Designing a Minibinder Against a DUF6471 Domain Protein

The target is a DUF6471 domain-containing protein from the bacterium Thiomonas; "DUF" marks a domain of unknown function. The binder is a 90-residue minibinder, improved by trying mutations on the best design so far, called the current lead. Both the structures and the verdicts below are computed, taken from modelled complexes and how well their interfaces rate; nothing here is measured.

Target sequence: MLRNERNPGSADGRQAIDWEREARRIIKSLMVRHDCSAKRLSLLLELQGIEIESRALSNRINRGTFSFAFFLQIARCLNVDKVDVRAISRQ

Starting binder sequence: HEEEEEEEELIRALANFAMSVLESLSKIFGVKLDEKKEKIFVKNAVKIAKRMKGASIAKALSKLESLFHRVANGEDDIDLEELEEEEEEQ

Here is the predicted structure of the unmutated complex.
Amino acid sequence: MLRNERNPGSADGRQAIDWEREARRIIKSLMVRHDCSAKRLSLLLELQGIEIESRALSNRINRGTFSFAFFLQIARCLNVDKVDVRAISRQ
Amino acid sequence: HEEEEEEEELIRALANFAMSVLESLSKIFGVKLDEKKEKIFVKNAVKIAKRMKGASIAKALSKLESLFHRVANGEDDIDLEELEEEEEEQ
């Protein structure tokens, strides 16, 4: 049985991007690339005046529900000059 | 005051992020924007990202995807309020 759409909101059959999943992938990819654990990242954020416990940070990252401002602060901590975005596996 | 330098750094970071997103969207949808359209996308993407700093990154990225399609379709004067309302109407 073929279904056109599992996520609510779109009926056009257009290719849909799961941005919540991609947000998680982007952050985790940056952390792996920079060899940065959630514990180390929480320490870096604390130095910038952002108090967050490493377990809470890890949970937020794993759920992909963090704010855009928060993402930018993470990118700043990791001294990122480029972000690789992958939205969809081909075929 | 160093406040202007921080704002400039934020805009530069947002522009770099927007260009990375643009490149990915172009590959995903098989559409390349010419230089004029790229500038339109990046300029508006920075405005969206600044307005949506408190929103989730997933919502911000979704708006950038919508912006990409509008720019690719030839829009050069994007109504950001309309774009934001479009996704909030359910």

The site on the target has three parts. One is a helix presenting Trp19, Glu20, Ala23 and Ile26, with Ile17 in the loop just before it. The second is a loop, Gly64 to Ser67, running into a helix that carries Phe68, Ala69, Phe71 and Leu72. The third is the loop from Asp81 to Ala87, which offers backbone groups for hydrogen bonding as well as Val83 and Val85. Much of this surface is hydrophobic, and Trp19 and Phe68 are its largest landmarks.

The starting binder meets it mainly with two helices. On helix 1, Leu14 and Phe17 lie against Phe68, the side chains of Ser20 and Ser24 hydrogen-bond to the backbone of Val83 and Val85, and Leu25, Ile28 and Phe29 reach toward Trp19 and Ile17. On helix 3, Ile57 covers the target's phenylalanines, while Ala58, Leu61, Ser62 and Glu65 line up along Trp19. Ala49 on helix 2 touches Phe68, and the loop residues Lys53 and Ala55 form backbone-to-backbone hydrogen bonds with Ala69 and Phe68.

(1) The first candidate carries I57H/E65W. As far as binding the target goes, the pair is predicted to be detrimental, and the starting design remains the current lead. Both positions are on helix 3. Ile57 sits against the target's Phe66, Phe68 and Phe71, and Glu65 hydrogen-bonds to Trp19. The model places neither new side chain reliably. Polar histidine may suit the phenylalanine cluster poorly, but the pair was tested together, so the blame cannot be divided.

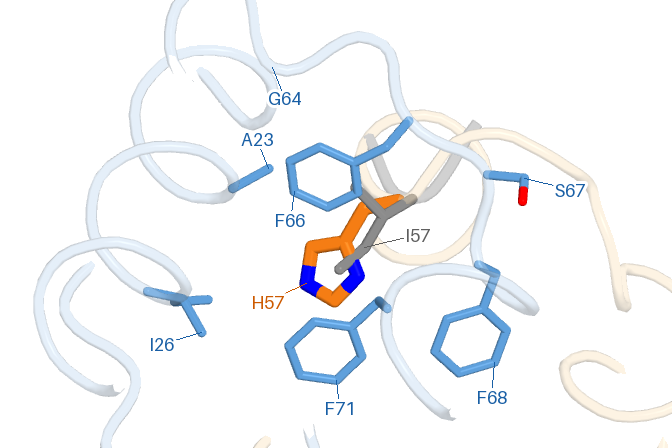
Close-up of I57H near target residues Phe66, Phe68 and Phe71, with the old side chain in gray, the new one in orange and the target in blue; the variant is laid onto the earlier design's pose. Here and below, any dashes link polar atoms that lie close in one sampled model; a bond that most other predictions lack is treated as absent in the text.

(2) The next candidate carries S56T. Its predicted binding outlook is neutral, and the current lead stays in place. Position 56 is in the loop before helix 3, where serine makes only light contact with the target's Thr65, Phe66, Ser67 and Phe68. Threonine keeps most of those touches, losing Thr65. It adds just one methyl group and keeps the hydroxyl, which probably explains why so little changes.

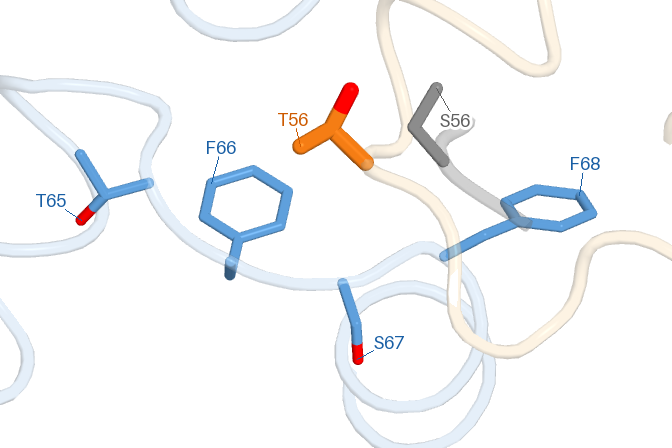
Close-up of S56T beside target residues Thr65, Phe66, Ser67 and Phe68.

(3) This candidate combines S24N/K53P/S62E. The trio is expected to weaken the complex with the target, so the current lead is kept. Ser24 on helix 1 hydrogen-bonds to the backbone of the target's Val85, Lys53 pairs backbone to backbone with Ala69, and Ser62 on helix 3 lies against Trp19. None of the replacements is placed with confidence. Proline restricts the backbone, a plausible problem at position 53, though the three mutations cannot be separated.

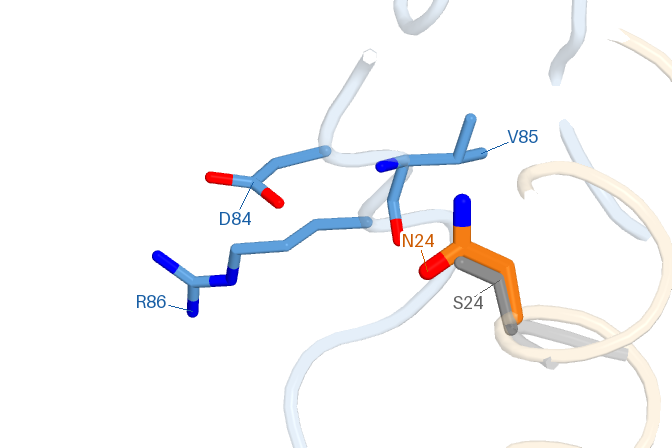
Close-up of S24N near target residues Asp84, Val85 and Arg86, with the variant laid onto the earlier design's pose.

(4) Here the mutation is E65D. For this binder it is predicted to be binding-neutral, and the current lead does not change. Glu65, on helix 3, both hydrogen-bonds to and rests against the target's Trp19. Aspartate, one carbon shorter, keeps the contact but not the hydrogen bond. The pose also shifts, and the binder's Ile28 loses its touch on Ala87. Since the prediction hardly moves, the hydrogen bond to Trp19 seems to contribute little.

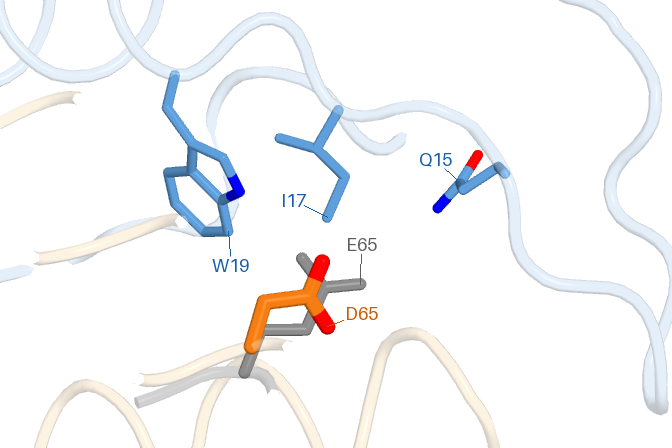
Close-up of E65D near target residues Gln15, Ile17 and Trp19.

(5) The candidate joins L10T/I28A/L61Y. Adding this trio to the binder should, by prediction, make binding much weaker, and the current lead stands. Leu10 makes slight contact with the target's Leu72, Ile28 lies against Ile17 and Ala87, and Leu61 rests on Trp19. The new side chains have no reliable placement. Two of the mutations, L10T and I28A, trim hydrophobic surface, which may contribute, but the share of each is unknown.

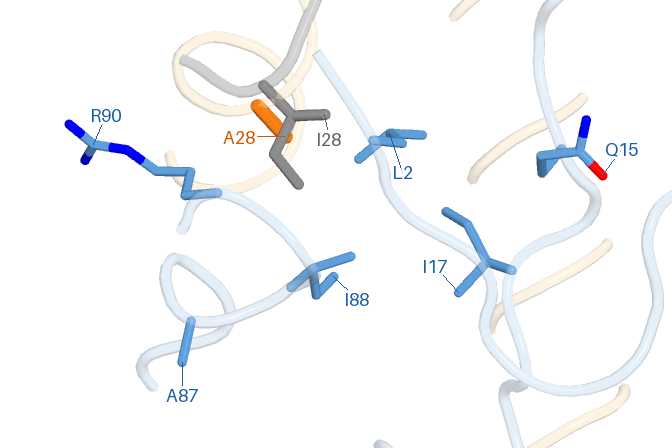
Close-up of I28A near target residues Ile17, Ala87 and Ile88.

(6) This candidate carries I28P/G54L. As far as binding the target goes, the pair is predicted to be strongly detrimental; the current lead is retained. Ile28 is in helix 1, against the target's Ile17 and Ala87, while Gly54 is a loop residue that only grazes Ser67. Neither replacement is placed reliably. Proline tends to disrupt helices, so I28P is a reasonable suspect, although G54L was never tested apart from it.

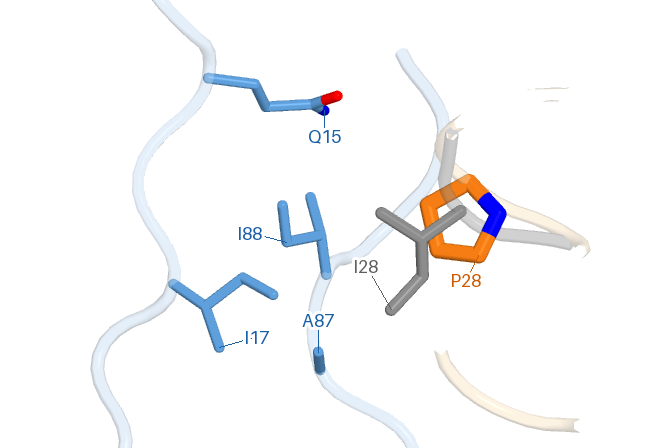
Close-up of I28P near target residues Ile17 and Ala87, with the variant laid onto the earlier design's pose.

(7) The mutation is A58Y, on its own. Its binding outlook is predicted to be negative, and the current lead holds. Ala58 is on helix 3, its small side chain lying against the target's Trp19 and Glu20. The model gives no dependable position for the tyrosine. The likeliest reason is size: a bulky ring has to fit where a single methyl group sat close to the target.

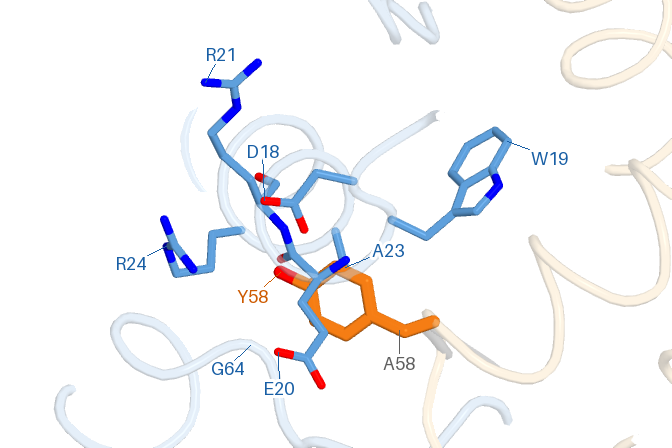
Close-up of A58Y near target residues Trp19, Glu20 and Ala23, with the variant laid onto the earlier design's pose.

(8) Next comes L25Y, also alone. It is expected to weaken the complex with the target, leaving the current lead as it was. Leu25, on helix 1, rests against the target's Trp19. An aromatic partner for tryptophan might look attractive, yet the tyrosine is not confidently placed. Its larger, partly polar side chain may not fit the space leucine fills.

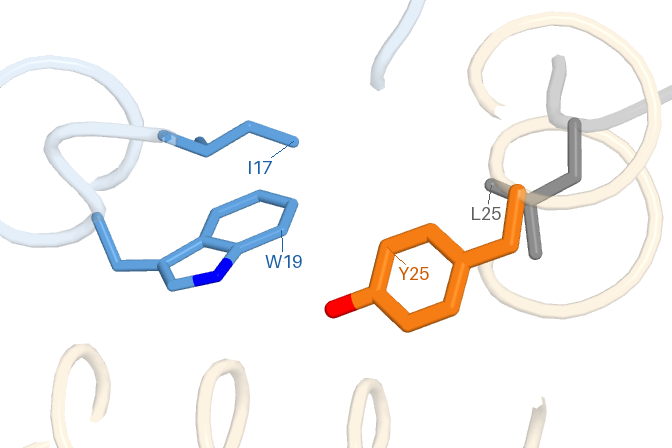
Close-up of L25Y near target residues Ile17 and Trp19.

(9) This candidate pairs I28S/I57L. For this binder, the combination is predicted to help binding, and it becomes the current lead. On helix 1, Ser28 gives up the contact with the target's Ile17 but hydrogen-bonds to the backbone of Ala87, as Ser24 now does too. On helix 3, Leu57 keeps Phe66, Phe68 and Phe71 and adds Ala23, while its backbone hydrogen bond with Phe66 is lost. Leucine has the same size as isoleucine but a different shape, which may let it reach Ala23. The two mutations share the credit.

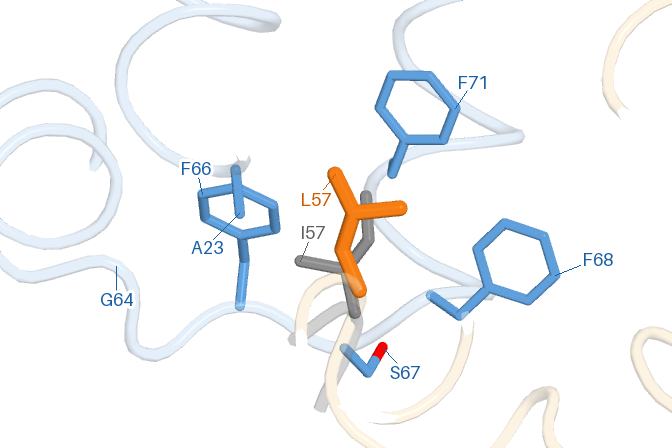
Close-up of I57L among target residues Ala23, Phe66, Phe68 and Phe71.

(10) On the new lead, the candidate carries A49I/L57I, the second mutation restoring the original residue. Adding the pair should make binding much weaker, according to the prediction, and the current lead keeps its place. Ala49 on helix 2 touches the target's Phe68; Leu57 covers Ala23 and the three phenylalanines. Neither isoleucine is placed with confidence. Its side chain branches close to the backbone, which may fit less well here, but the test does not say at which position.

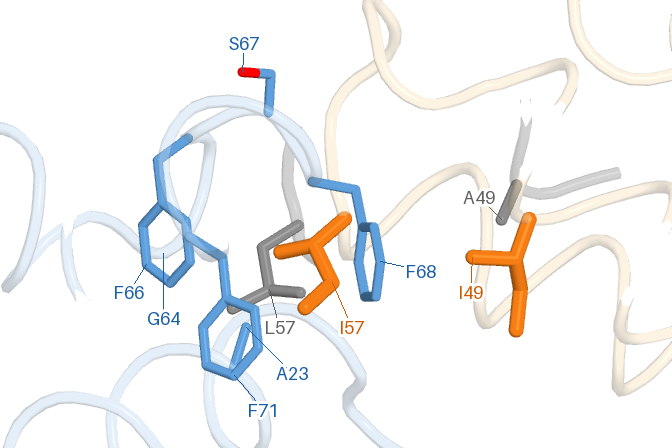
Close-up of L57I and A49I near target residues Ala23, Phe66, Phe68 and Phe71.

(11) The candidate combines F17H/S56N/L61I. As far as binding the target goes, the trio is predicted to be strongly detrimental, so the current lead remains. Phe17 on helix 1 sits against the target's Phe68, Phe71 and Val83, and Leu61 on helix 3 against Trp19. In the new model the binder adopts a different pose, and none of the three positions keeps a lasting contact. Replacing a large hydrophobic ring with polar histidine is a likely contributor, though not an isolated one.

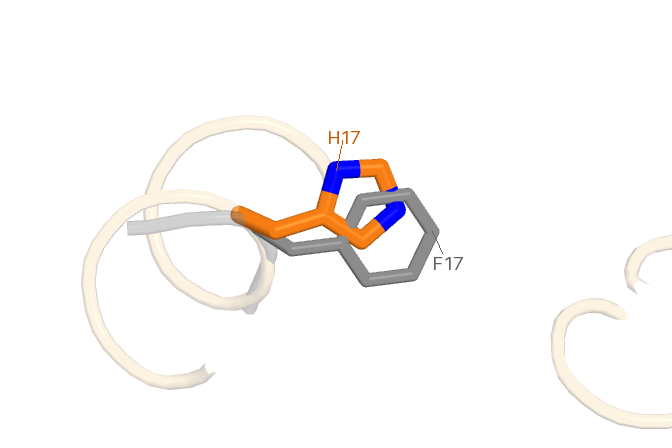
Close-up of F17H, with the old binder laid onto the new pose; no target residue is close enough to be drawn.

(12) This candidate carries L22M/A49L/K53Q. Its predicted binding outlook is positive, and it becomes the current lead. Position 22 on helix 1 has no lasting target contact before or after. Leu49 still lies against the target's Phe68, now with a larger hydrophobic side chain. Gln53 keeps the backbone-to-backbone hydrogen bond with Ala69 and also rests against that residue. Elsewhere Ser62 gains contact with Trp19, while Ser24 loses its hydrogen bond to Ala87. More hydrophobic cover on Phe68 may help, but the gain belongs to the trio.

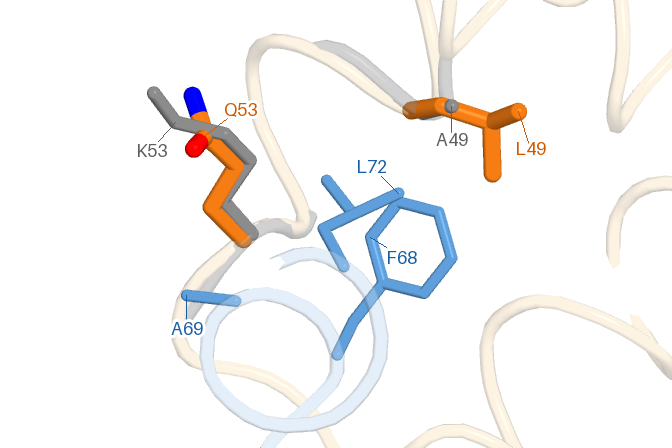
Close-up of K53Q and A49L near target residues Phe68, Ala69 and Leu72.

(13) The candidate pairs S20I/S62T. It is expected to weaken the complex with the target greatly, and the current lead is unchanged. Ser20, on helix 1, hydrogen-bonds through its side chain to the backbone of the target's Val83; Ser62 lies against Trp19. Neither new residue is placed reliably. Isoleucine's side chain cannot hydrogen-bond, which probably matters at position 20, though S62T may also play a part.

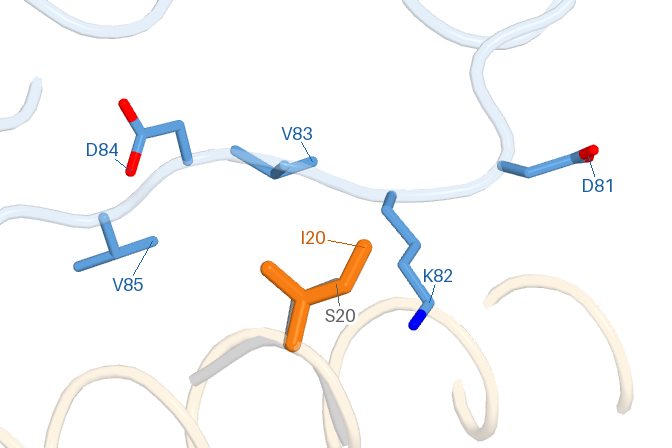
Close-up of S20I near target residues Lys82, Val83 and Asp84, with the variant laid onto the earlier design's pose.

(14) Here the mutation is E65L alone. For this binder it is predicted to help binding by a large margin, and it becomes the current lead. Glu65 hydrogen-bonds to the target's Trp19; Leu65 gives that up and simply rests against the ring. Around it, Leu57 regains its backbone hydrogen bond with Phe66, Phe29 meets Ala87 and Ser56 meets Thr65, while Leu25 lets go of Trp19 and Ser28 of Ala87. An uncharged, hydrophobic side chain plausibly suits tryptophan better than an acid does.

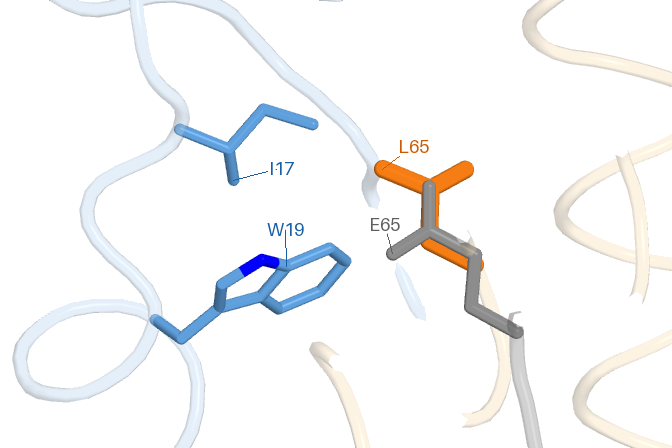
Close-up of E65L near target residues Ile17 and Trp19.

(15) This candidate carries A13E/F29Y/E38Q. Adding the trio should make binding no different, by prediction, so the current lead stays. Glu13, on helix 1, forms a new salt bridge with the target's Arg76, where alanine had no lasting contact. Tyr29 keeps Phe29's place against Ala87, and position 38 touches nothing before or after. Ser56 loses Thr65. The contacts do not show why the added salt bridge brings no predicted gain.

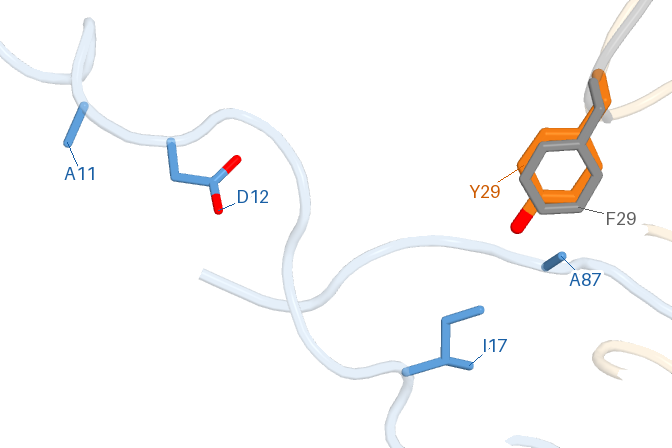
Close-up of F29Y near target residues Ile17 and Ala87.

(16) The candidate joins S20F/G54Y/A60I. As far as binding the target goes, the trio is predicted to be strongly detrimental, and the current lead is kept. Phe20 turns to the target's Ile26, giving up the hydrogen bond to Val83's backbone. Ser24 loses Val85 and Phe17 loses Val83. Tyr54 and Ile60 do gain contact with Ala69 and Phe68. The new hydrophobic contacts apparently do not repay the loss along the Val83–Val85 loop, though the three mutations act together.

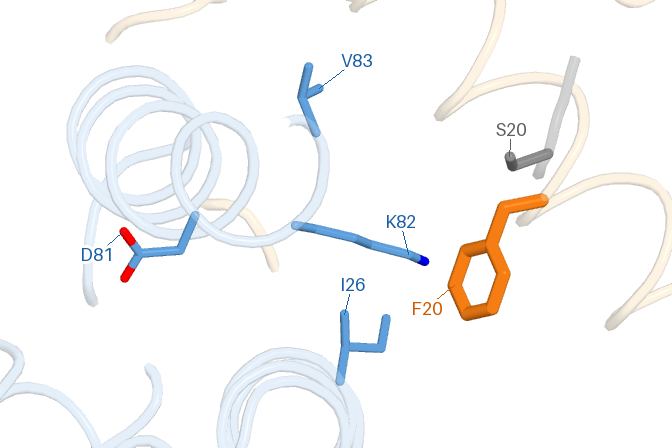
Close-up of S20F near target residues Ile26, Lys82 and Val83.

(17) The mutation is A60G, by itself. Its binding outlook is predicted to be negative, and the current lead is retained. Ala60, on helix 3, makes only slight contact with the target's Phe68, and glycine makes none that lasts. So small a contact hardly accounts for the result; glycine's flexibility, which tends to loosen a helix, may be part of it.

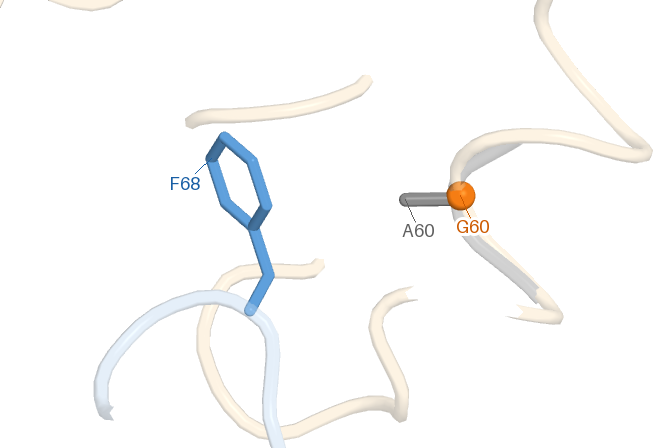
Close-up of A60G near target residue Phe68.

(18) This candidate carries F17Y/A58L. The pair is expected to weaken the complex with the target greatly, so the current lead holds. Phe17 sits against the target's Phe68, Phe71 and Val83, and Ala58 against Trp19 and Glu20. The model moves the binder to a different pose, where neither position keeps a lasting contact. Tyrosine adds a polar hydroxyl and leucine adds bulk, and either could disturb a close fit; the test does not separate them.

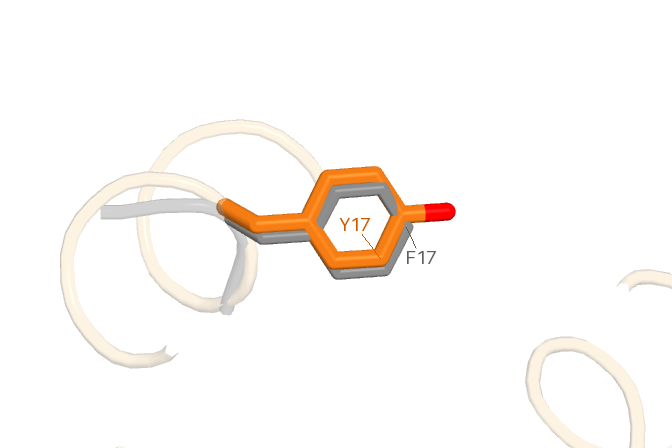
Close-up of F17Y, with the old binder laid onto the new pose; no target residue is close enough to be drawn.

(19) The candidate pairs A13E/F29Y. For this binder the combination is predicted to be binding-neutral, and the current lead is not replaced. As before, Glu13 forms a salt bridge with the target's Arg76 and Tyr29 stays against Ala87. Arg76 lies outside the main contact area, which may be why the extra charge pair counts for little.

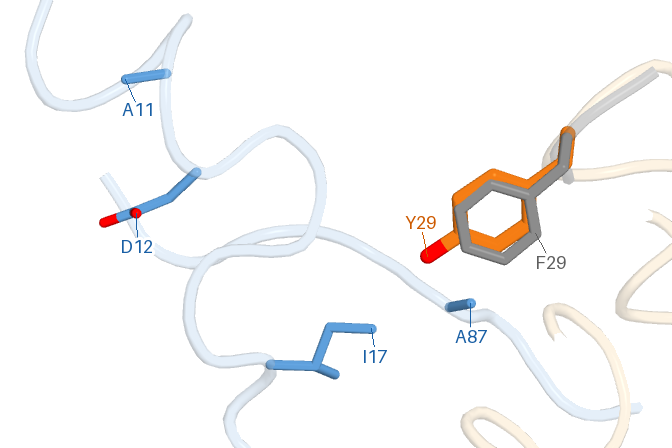
Close-up of F29Y near target residues Ile17 and Ala87.

The best design overall is therefore candidate 14, which differs from the starting binder by L22M, I28S, A49L, K53Q, I57L and E65L. It is predicted to bind far better than the start.

Best binder sequence: HEEEEEEEELIRALANFAMSVMESLSKSFGVKLDEKKEKIFVKNAVKILKRMQGASLAKALSKLLSLFHRVANGEDDIDLEELEEEEEEQ

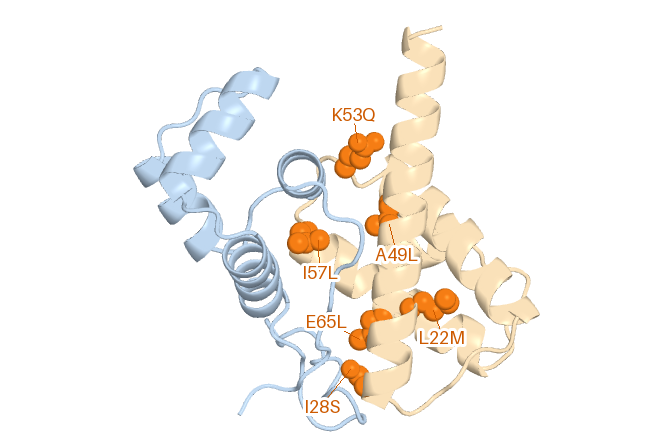
The whole complex, with the target in pale blue, the binder in pale orange and the side chains that differ from the starting design as orange spheres.

What does this target want from a binder? The predictions favor hydrophobic side chains over its aromatic residues. The clearest case is position 65, where leucine against Trp19 brings a large predicted gain by itself, while aspartate matches glutamate; tryptophan appears only in a losing pair. Leucine is also favored at 57, over Ala23 and the phenylalanines, and at 49, against Phe68, though in both places it arrived with other mutations. Phenylalanine at 17 looks worth keeping, since histidine and tyrosine both appear in candidates that lose the pose.

Along the Val83–Val85 loop, the predictions favor small hydroxyl side chains that hydrogen-bond to the target's backbone: serine at 20 and 24. Every replacement tried there sits in a losing combination.

Close to Trp19, size needs care. Alanine at 58 is favored over tyrosine, and leucine at 25 was favored over tyrosine when tested. Alanine at 60 is favored over glycine. Leucine at 61 and serine at 62 are best left alone, though their replacements were never tested singly. In the loop, glutamine at 53 fits a winning trio and proline a losing one. Serine at 28 entered with a winning pair but has no lasting contact in the best design, so its value is uncertain.

Some positions are forgiving: threonine at 56 and tyrosine at 29 appear to change little. What the predictions advise against is proline within helix 1, bulk where alanine fits closely, and counting on a new salt bridge at the edge to improve the complex.